Client: The target is the bacterial mRNA interferase YafQ: MRITDTQATKLFLYITMLLKNEALPKIARDHSLQGEWIDFREFHIGGDTLVIYKTNDQNVYLARVGSHAQLFK

The starting nanobody, numbered sequentially along its chain, is: ELQLVESGGGLVQAGGSLTVSCAASGDNFGIFLMGWSRQAPGKERELVAEIILKAIKIYADTVKGRFTISRDNAKNTLYLQMNSLKPEDTAMYYCAAIALRGPIVSRHWGQGTQVTVSG

Computed backbone of the complex, before any changes:
């Protein structure tokens, strides 16, 4: 999947904030997921593109990047 | 494993200048942030400067105008030029990087280099 330069900037900024233990901005709509993704969270990087991830104290694991339709079929 | 090795620390008089360096080595890492933090005895580690991707530079207010961060991407080497040094700049200076390997993004730290400003 190709993302725009603006989306890439948001992606790296948000990952950096997570690793620094900082809250993501409201526009990222960061929240926990349910069902098969119960241990994961998502944030949005603009447009219809979101990132499914989980963290421990030292790492961010990037599970999926895509549109809502692509990720939740 | 990504390794960060700092060098260039030492003793310098107040008002003087010093450059510290950080060499990054490791296979299959995409480094998108490098930076410097410092820790004086009895204090918490504080951000000094960072460079995001290849161009966005961020400085702590206490060092703006005196310190310059730069990165040689071909050598994976980070620099901090420190001018107009003050005794308050005395600290262990740590290199940090945020890097992607596979699906995992992590922060990595070096061992540090001591900068001591006398006078």
């Amino acid at each position: 999947m190709r993302i725009t330069d603006t989306q890439a900037t948001k992606l790296f900024l948000y990952i950096t904030m997570l690793l620094k233990n900082e809250a993501l901005p409201k526009i990222a709509r960061d929240h926990s997921l349910q069902g098969e993704w119960i241990d994961f969270r998502e944030f949005h990087i603009g447009g219809d593109t979101l990132v499914i991830y989980k963290t421990n104290d030292q790492n961010v694991y990037l599970a999926r990047v895509g549109s809502h339709a692509q990720l939740f079929k | 494993e990504l390794q960060l090795v700092e060098s260039g620390g030492g003793l310098v008089q107040a008002g003087g200048s010093l450059t510290v360096s950080c060499a990054a080595s490791g296979d299959n890492f995409g480094i998108f942030l490098m930076g410097w933090s410092r820790q004086a005895p009895g204090k918490e580690r504080e951000l000094v400067a960072e460079i995001i991707l290849k161009a966005i530079k961020i400085y702590a207010d206490t060092v703006k105008g005196r310190f310059t961060i730069s990165r040689d991407n071909a050598k994976n080497t980070l620099y901090l030029q420190m001018n107009s040094l003050k005794p308050e700049d005395t600290a262990m200076y740590y290199c940090a990087a945020i890097a992607l390997r596979g699906p995992i993004v992590s922060r990595h730290w070096g061992q540090g280099t001591q900068v001591t400003v006398s006078g």

Consultant: Every structure and outcome we discuss is a computed prediction, plausible but not verified by measurement.

Client: The first trial is P103N, in the binder's CDR3. Pro103 rests against target Tyr61 and shares a backbone hydrogen bond with target Leu62. Could this substitution cost the binder some of its grip?

Consultant: No, the predicted grip tightens, and P103N is carried forward. Asn103 gives up the Tyr61 contact but keeps the backbone bond, and its side chain also bonds to the Leu62 backbone. Binder Ile104 now meets Tyr61. The added hydrogen bond probably helps fasten the loop to this target strand.

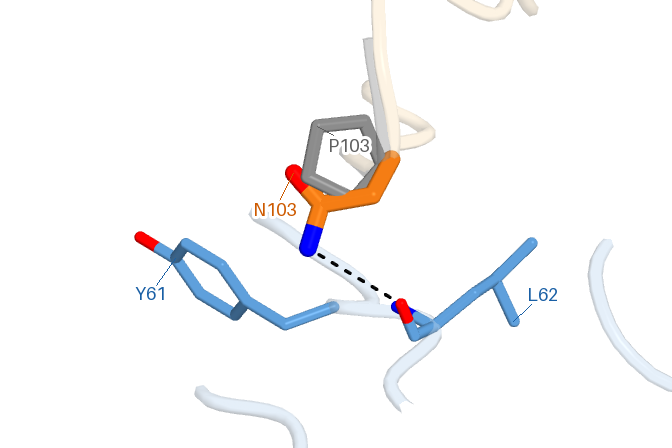
P103N, with the old side chain in gray, the new one in orange, and target Tyr61 and Leu62 in blue. Each close-up shows one of several predicted models, with close polar atoms joined by dashes; the description keeps to bonds found in a majority of the models.

Client: In CDR3, Leu100 grazes target Leu62 and Arg107 lies against target Lys20. So if I introduce L100I and R107M, does binding go down?

Consultant: No, predicted binding holds about steady, and neither is kept. Ile100 still only grazes Leu62, and Met107 still lies against Lys20, which suggests that contact does not need arginine's charge.

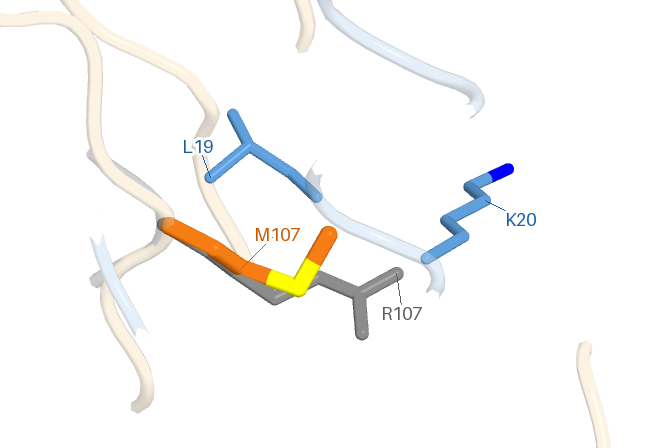
R107M, with target Leu19 and Lys20.

Client: CDR3's Ile104 contacts target Asn59 and Tyr61. Does binding survive I104V intact?

Consultant: Yes, essentially intact in the model, and the best design so far stays as it is. Valine reaches both residues, so isoleucine's extra carbon seems dispensable.

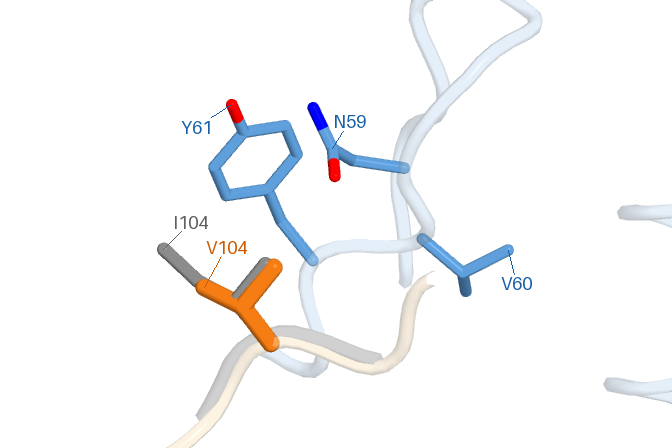
I104V, with target Asn59, Val60 and Tyr61.

Client: Ile98, in CDR3, sits against Thr16 and Leu19 on the target helix. Does I98L reduce the binder's affinity?

Consultant: Yes, it sharply reduces predicted affinity, so Ile98 stays. The variant cannot be placed reliably on the target, leaving no new contacts to read. Leucine is the same size but branches farther from the backbone, so shape probably matters here.

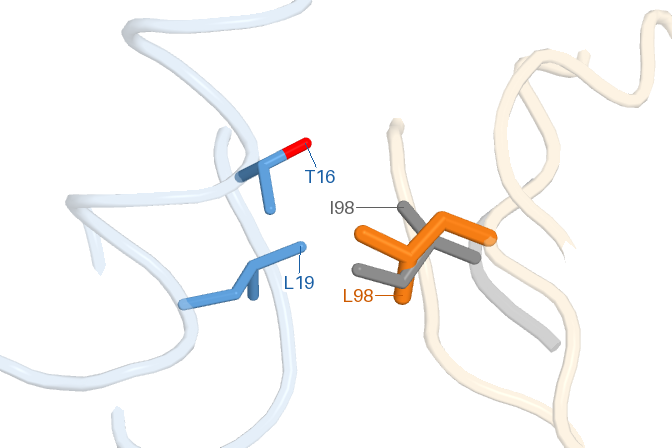
I98L, with target Thr16 and Leu19.

Client: Leu53, in CDR2, leans on target Phe12. Would the L53N variant bind less or more avidly than the best design so far?

Consultant: Less avidly, by prediction, and it is set aside. Asn53 still touches Phe12, but a polar amide is likely a poorer partner for an aromatic ring than leucine's hydrocarbon.

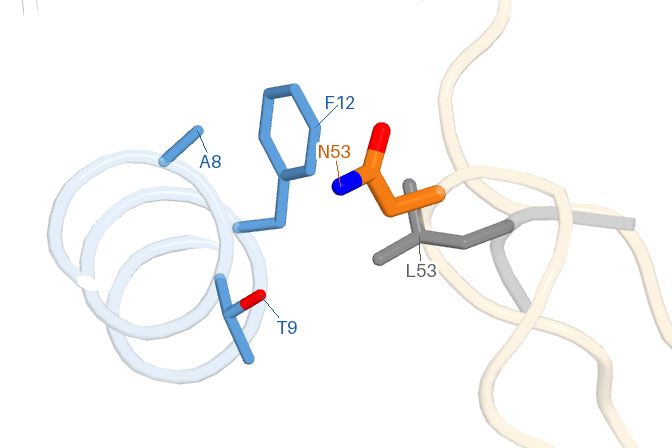
L53N, with target Ala8, Thr9 and Phe12.

Client: Binder Asn103 hydrogen-bonds to the backbone of target Leu62, while binder Ile104 meets target Asn59 and Tyr61. Could N103V with I104V cost some grip?

Consultant: Yes, the modelled grip loosens, and the pair is dropped. Val104 keeps its contacts, but Val103 retains only the backbone-to-backbone bond. Since I104V alone is neutral, losing asparagine's side-chain bond is the likely cause.

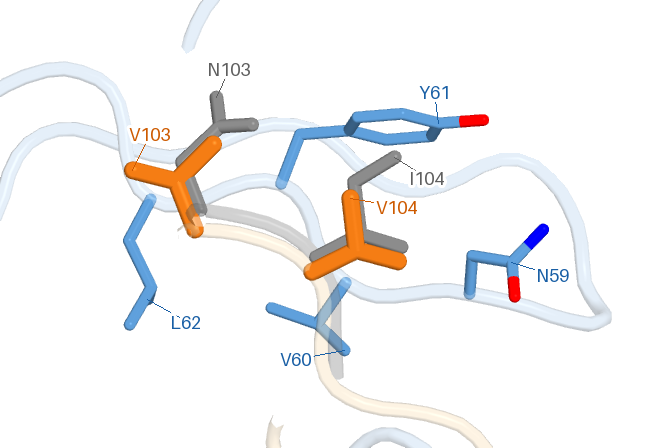
N103V and I104V, with target Asn59, Val60, Tyr61 and Leu62.

Client: Glu50, in CDR2, forms a salt bridge with target Lys20. If I introduce E50Q, does binding go down?

Consultant: Yes, predicted binding drops steeply, so Glu50 stays. Gln50 hardly reaches Lys20, and binder Ser106 loses its hydrogen bond to target Asn59. Glutamine has nearly glutamate's shape, which points to the negative charge as what matters.

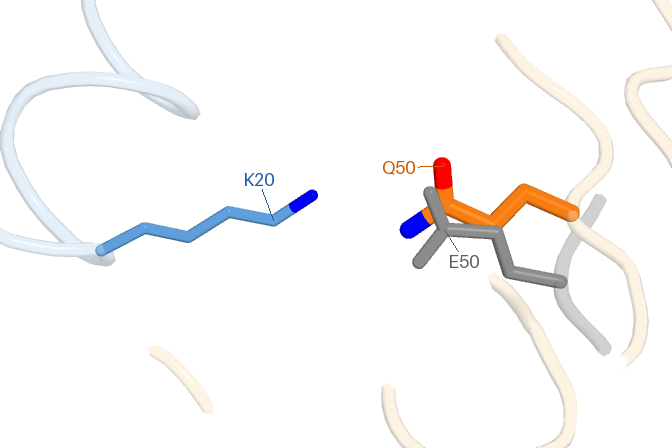
E50Q, with target Lys20.

Client: Binder Asn103 bonds to target Leu62, and binder Arg107 rests on target Lys20. Does binding survive N103Y with R107E intact?

Consultant: No, it is predicted to weaken greatly, and neither is kept. No dependable bound arrangement emerges. Tyrosine's bulk or the charge reversal could be responsible, but this trial cannot separate them.

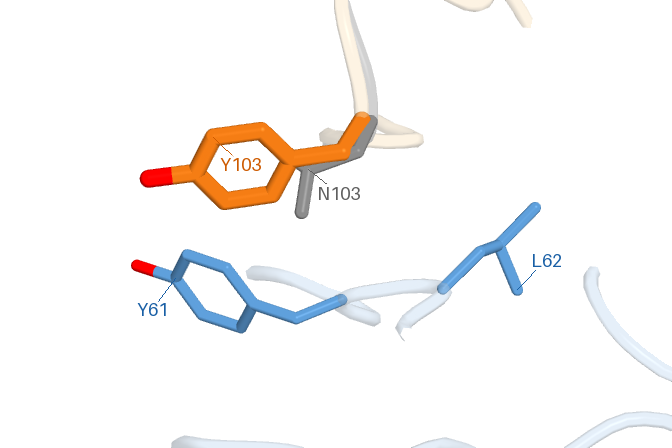
N103Y, with target Tyr61 and Leu62.

Client: Phe32, in CDR1, lies against target Phe12. Does F32I reduce the binder's affinity?

Consultant: No, it raises the computed affinity, and F32I joins P103N. Ile32 still meets Phe12. Elsewhere, binder Ile56 gains contact with target Leu13, while binder Arg107 slips away from target Lys20. The smaller hydrophobic side chain may let the neighboring loops settle better against the helix.

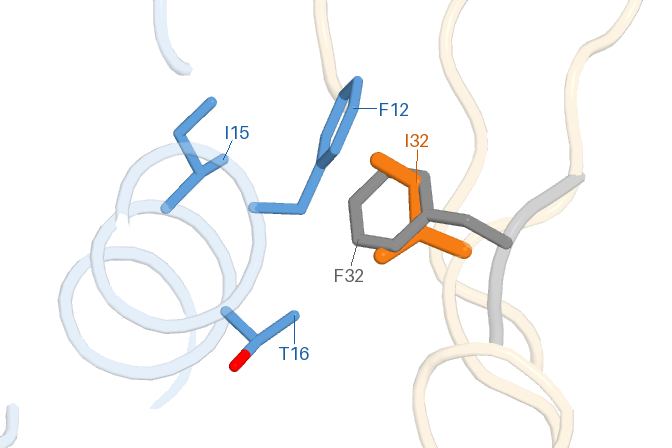
F32I, with target Phe12, Ile15 and Thr16.

Client: Binder Leu53 now touches target Thr9, Phe12 and Leu13. Can you tell me whether the L53G variant binds less or more avidly than the best design so far?

Consultant: Far less avidly in the prediction, so Leu53 stays. Glycine only brushes Phe12. Binder Val105 also trades target Leu19 for Leu62, and binder Ser106 loses its bond to target Asn59. Together with L53N, this suggests the position needs both bulk and hydrophobicity.

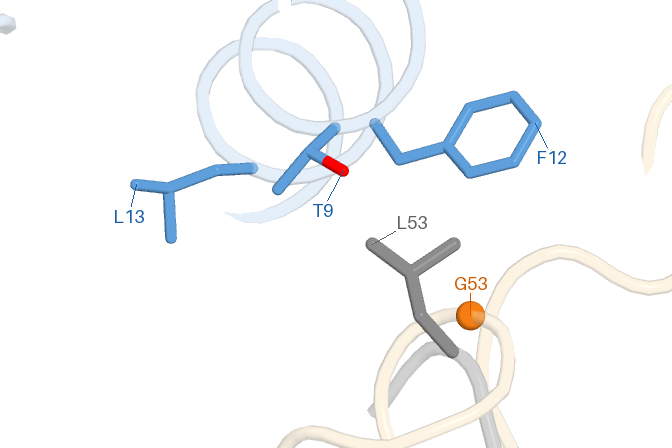
L53G, with target Thr9, Phe12 and Leu13.

Client: Val105, in CDR3, nestles against target Ile15 and Leu19 and shares a backbone hydrogen bond with target Val60. Could V105L cost the binder some grip?

Consultant: Yes, the predicted grip loosens severely, and Val105 stays. The model finds no trustworthy placement for this variant. Valine sits where the target's helix and strand meet, and that space may be too tight for a longer side chain.

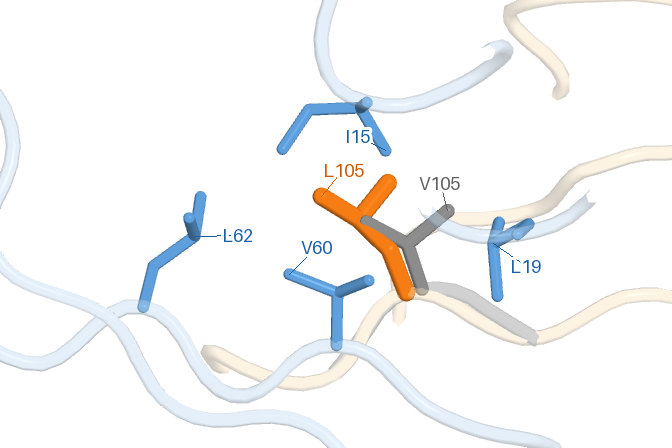
V105L, with target Ile15, Leu19, Val60 and Leu62.

Client: Binder Ile32 contacts target Phe12, and binder Asn103 bonds to target Leu62. So if I introduce I32Y and N103A, does binding go down?

Consultant: Yes, computed binding drops, and both are discarded. Tyr32 touches Phe12 and adds hydrogen bonds to its backbone and to target Thr16. Ala103 keeps the backbone bond and meets target Tyr61, but lacks the side-chain bond. Binder Leu33, Ile52 and Leu53 lose contact with target Thr16, Leu13 and Thr9, respectively. The losses apparently outweigh the new bonds, though neither substitution can be blamed alone.

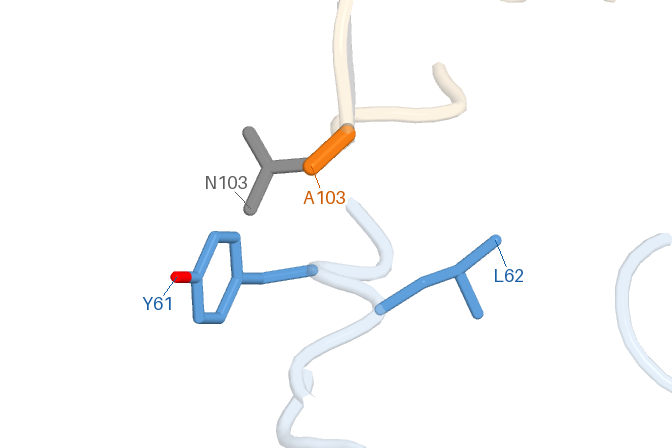
N103A, with target Tyr61 and Leu62.

Client: Ile52, in CDR2, touches target Leu13, and binder Ile104 meets target Asn59 and Tyr61. Does binding survive I52F with I104V intact?

Consultant: Yes, and it is predicted to improve, so both are carried forward. Phe52 spans target Phe12, Leu13 and Thr16, and Val104 keeps the same partners, although binder Ile56 leaves Leu13. Because I104V is neutral in an earlier design, the ring's wider coverage of the helix is the likelier source of the gain.

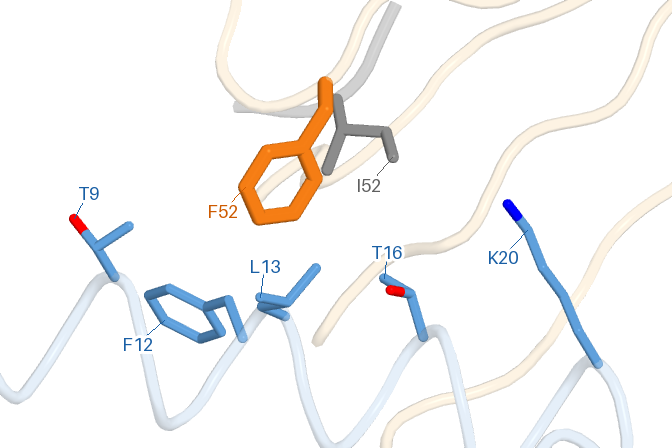
I52F, with target Thr9, Phe12, Leu13, Thr16 and Lys20.

Client: With binder Phe52 lying across target Phe12, Leu13 and Thr16, does F52L reduce affinity?

Consultant: Yes, it reduces the expected affinity, so Phe52 stays. Leucine holds on to Leu13 alone, as isoleucine does. That supports the idea that the broad ring covers surface these smaller side chains cannot.

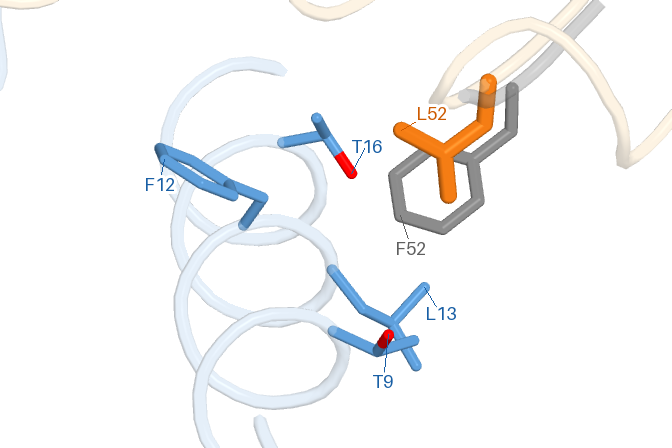
F52L, with target Thr9, Phe12, Leu13 and Thr16.

Client: Ser106, in CDR3, hydrogen-bonds to target Asn59. Does the S106V variant bind less or more avidly than the best design so far?

Consultant: Much less avidly, as modelled, and it is not kept. Val106 only skims target Leu19, Gln58 and Asn59. It has no hydroxyl for a hydrogen bond and seems to offer little packing in exchange.

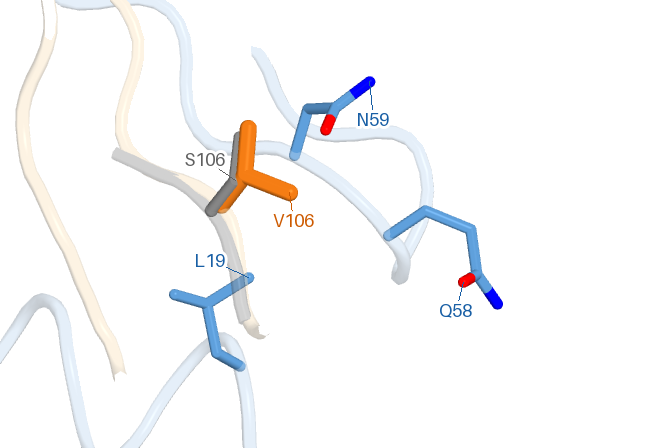
S106V, with target Leu19, Gln58 and Asn59.

Client: Binder Phe52 covers target Phe12, Leu13 and Thr16, while binder Arg107 now just grazes target Leu19, Lys20 and Gln58. Could F52L with R107H cost some grip?

Consultant: Yes, the computed grip loosens greatly, and the pair is dropped. Leu52 again keeps only Leu13, His107 brushes Leu19 and Gln58, and binder Ser106 loses its bond to target Asn59. The setback exceeds that of F52L alone, so histidine probably adds a cost, perhaps by disturbing the adjacent serine.

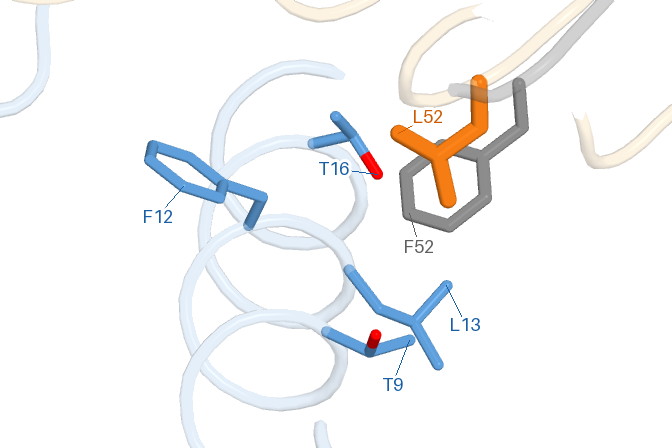
F52L, with target Thr9, Phe12, Leu13 and Thr16.

Client: Take binder Ser106 again, with its hydrogen bond to target Asn59. If I introduce S106L, does binding go down?

Consultant: Yes, predicted binding drops a long way, so Ser106 stays. Leu106 rests against Asn59 without the bond, and binder Val104 loses target Tyr61. As with valine, a larger nonpolar side chain appears unable to replace the small hydroxyl.

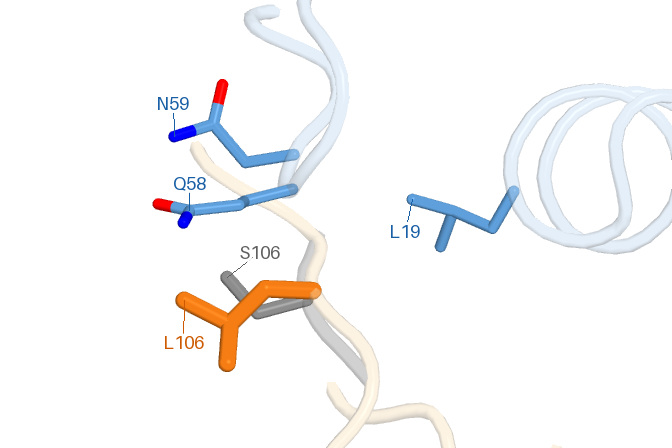
S106L, with target Leu19, Gln58 and Asn59.

Client: Leu33, in CDR1, touches target Thr16, and binder Phe52 spans target Phe12, Leu13 and Thr16. Does binding survive L33D with F52V intact?

Consultant: No, it weakens sharply in the prediction, and neither is kept. Asp33 scarcely reaches target Thr16 and Lys20, and Val52 makes no lasting contact with the target. Both remove hydrophobic surface from against the helix, which likely explains the loss, though their shares are unknown.

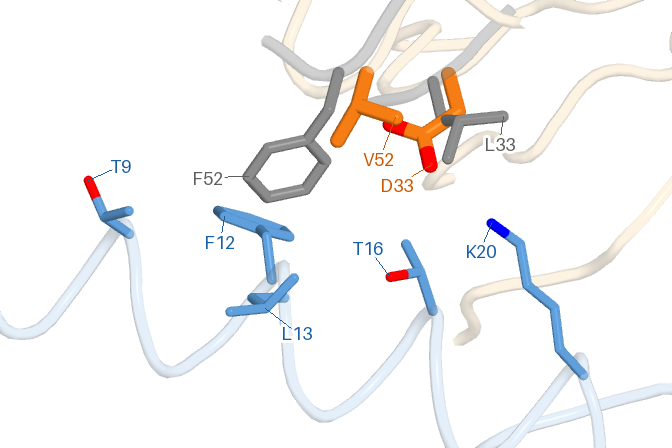
L33D and F52V, with target Thr9, Phe12, Leu13, Thr16 and Lys20.

Client: Which design comes out best overall?

Consultant: The one carrying F32I, I52F, P103N and I104V. It is predicted to bind far better than the starting nanobody, and its interface is modelled with confidence. Its sequence is: ELQLVESGGGLVQAGGSLTVSCAASGDNFGIILMGWSRQAPGKERELVAEIFLKAIKIYADTVKGRFTISRDNAKNTLYLQMNSLKPEDTAMYYCAAIALRGNVVSRHWGQGTQVTVSG

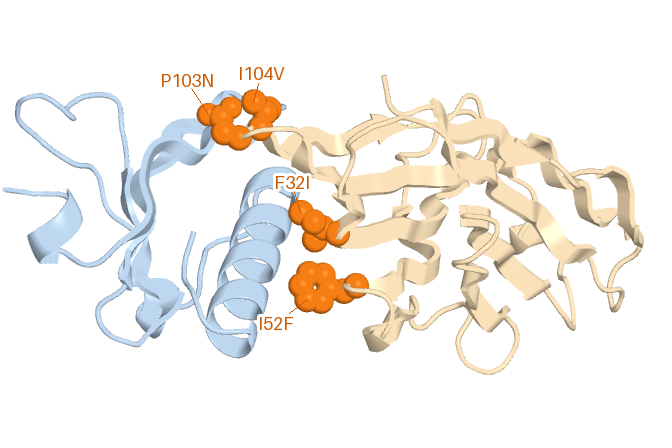
The whole final complex, with the target in pale blue, the binder in pale orange, and side chains that differ from the start as orange spheres.

Client: What does this target want from a binder?

Consultant: Along the target helix, the predictions favor well-fitted hydrophobic side chains: binder Ile32 and Leu53 against target Phe12, and an aromatic ring at binder position 52 across target Phe12, Leu13 and Thr16. Binder Leu33 also covers Thr16, though it is never varied alone. Near target Leu19, they favor the binder's beta-branched Ile98 and Val105, and opposite target Lys20, a negative charge at binder position 50.

Along the target strand, they favor hydrogen bonds. The CDR3 backbone pairs with target Val60 and Leu62, binder Asn103 adds a side-chain bond to the Leu62 backbone, and binder Ser106 bonds to target Asn59. Binder position 104 accepts isoleucine or valine.

In the binder, the predictions argue against neutralizing Glu50, shrinking Phe52, putting glycine or asparagine in place of Leu53, and giving up the polar side chains of Asn103 or Ser106. They also disfavor leucine at 98 or 105, where even a seemingly conservative substitution carries a large predicted cost.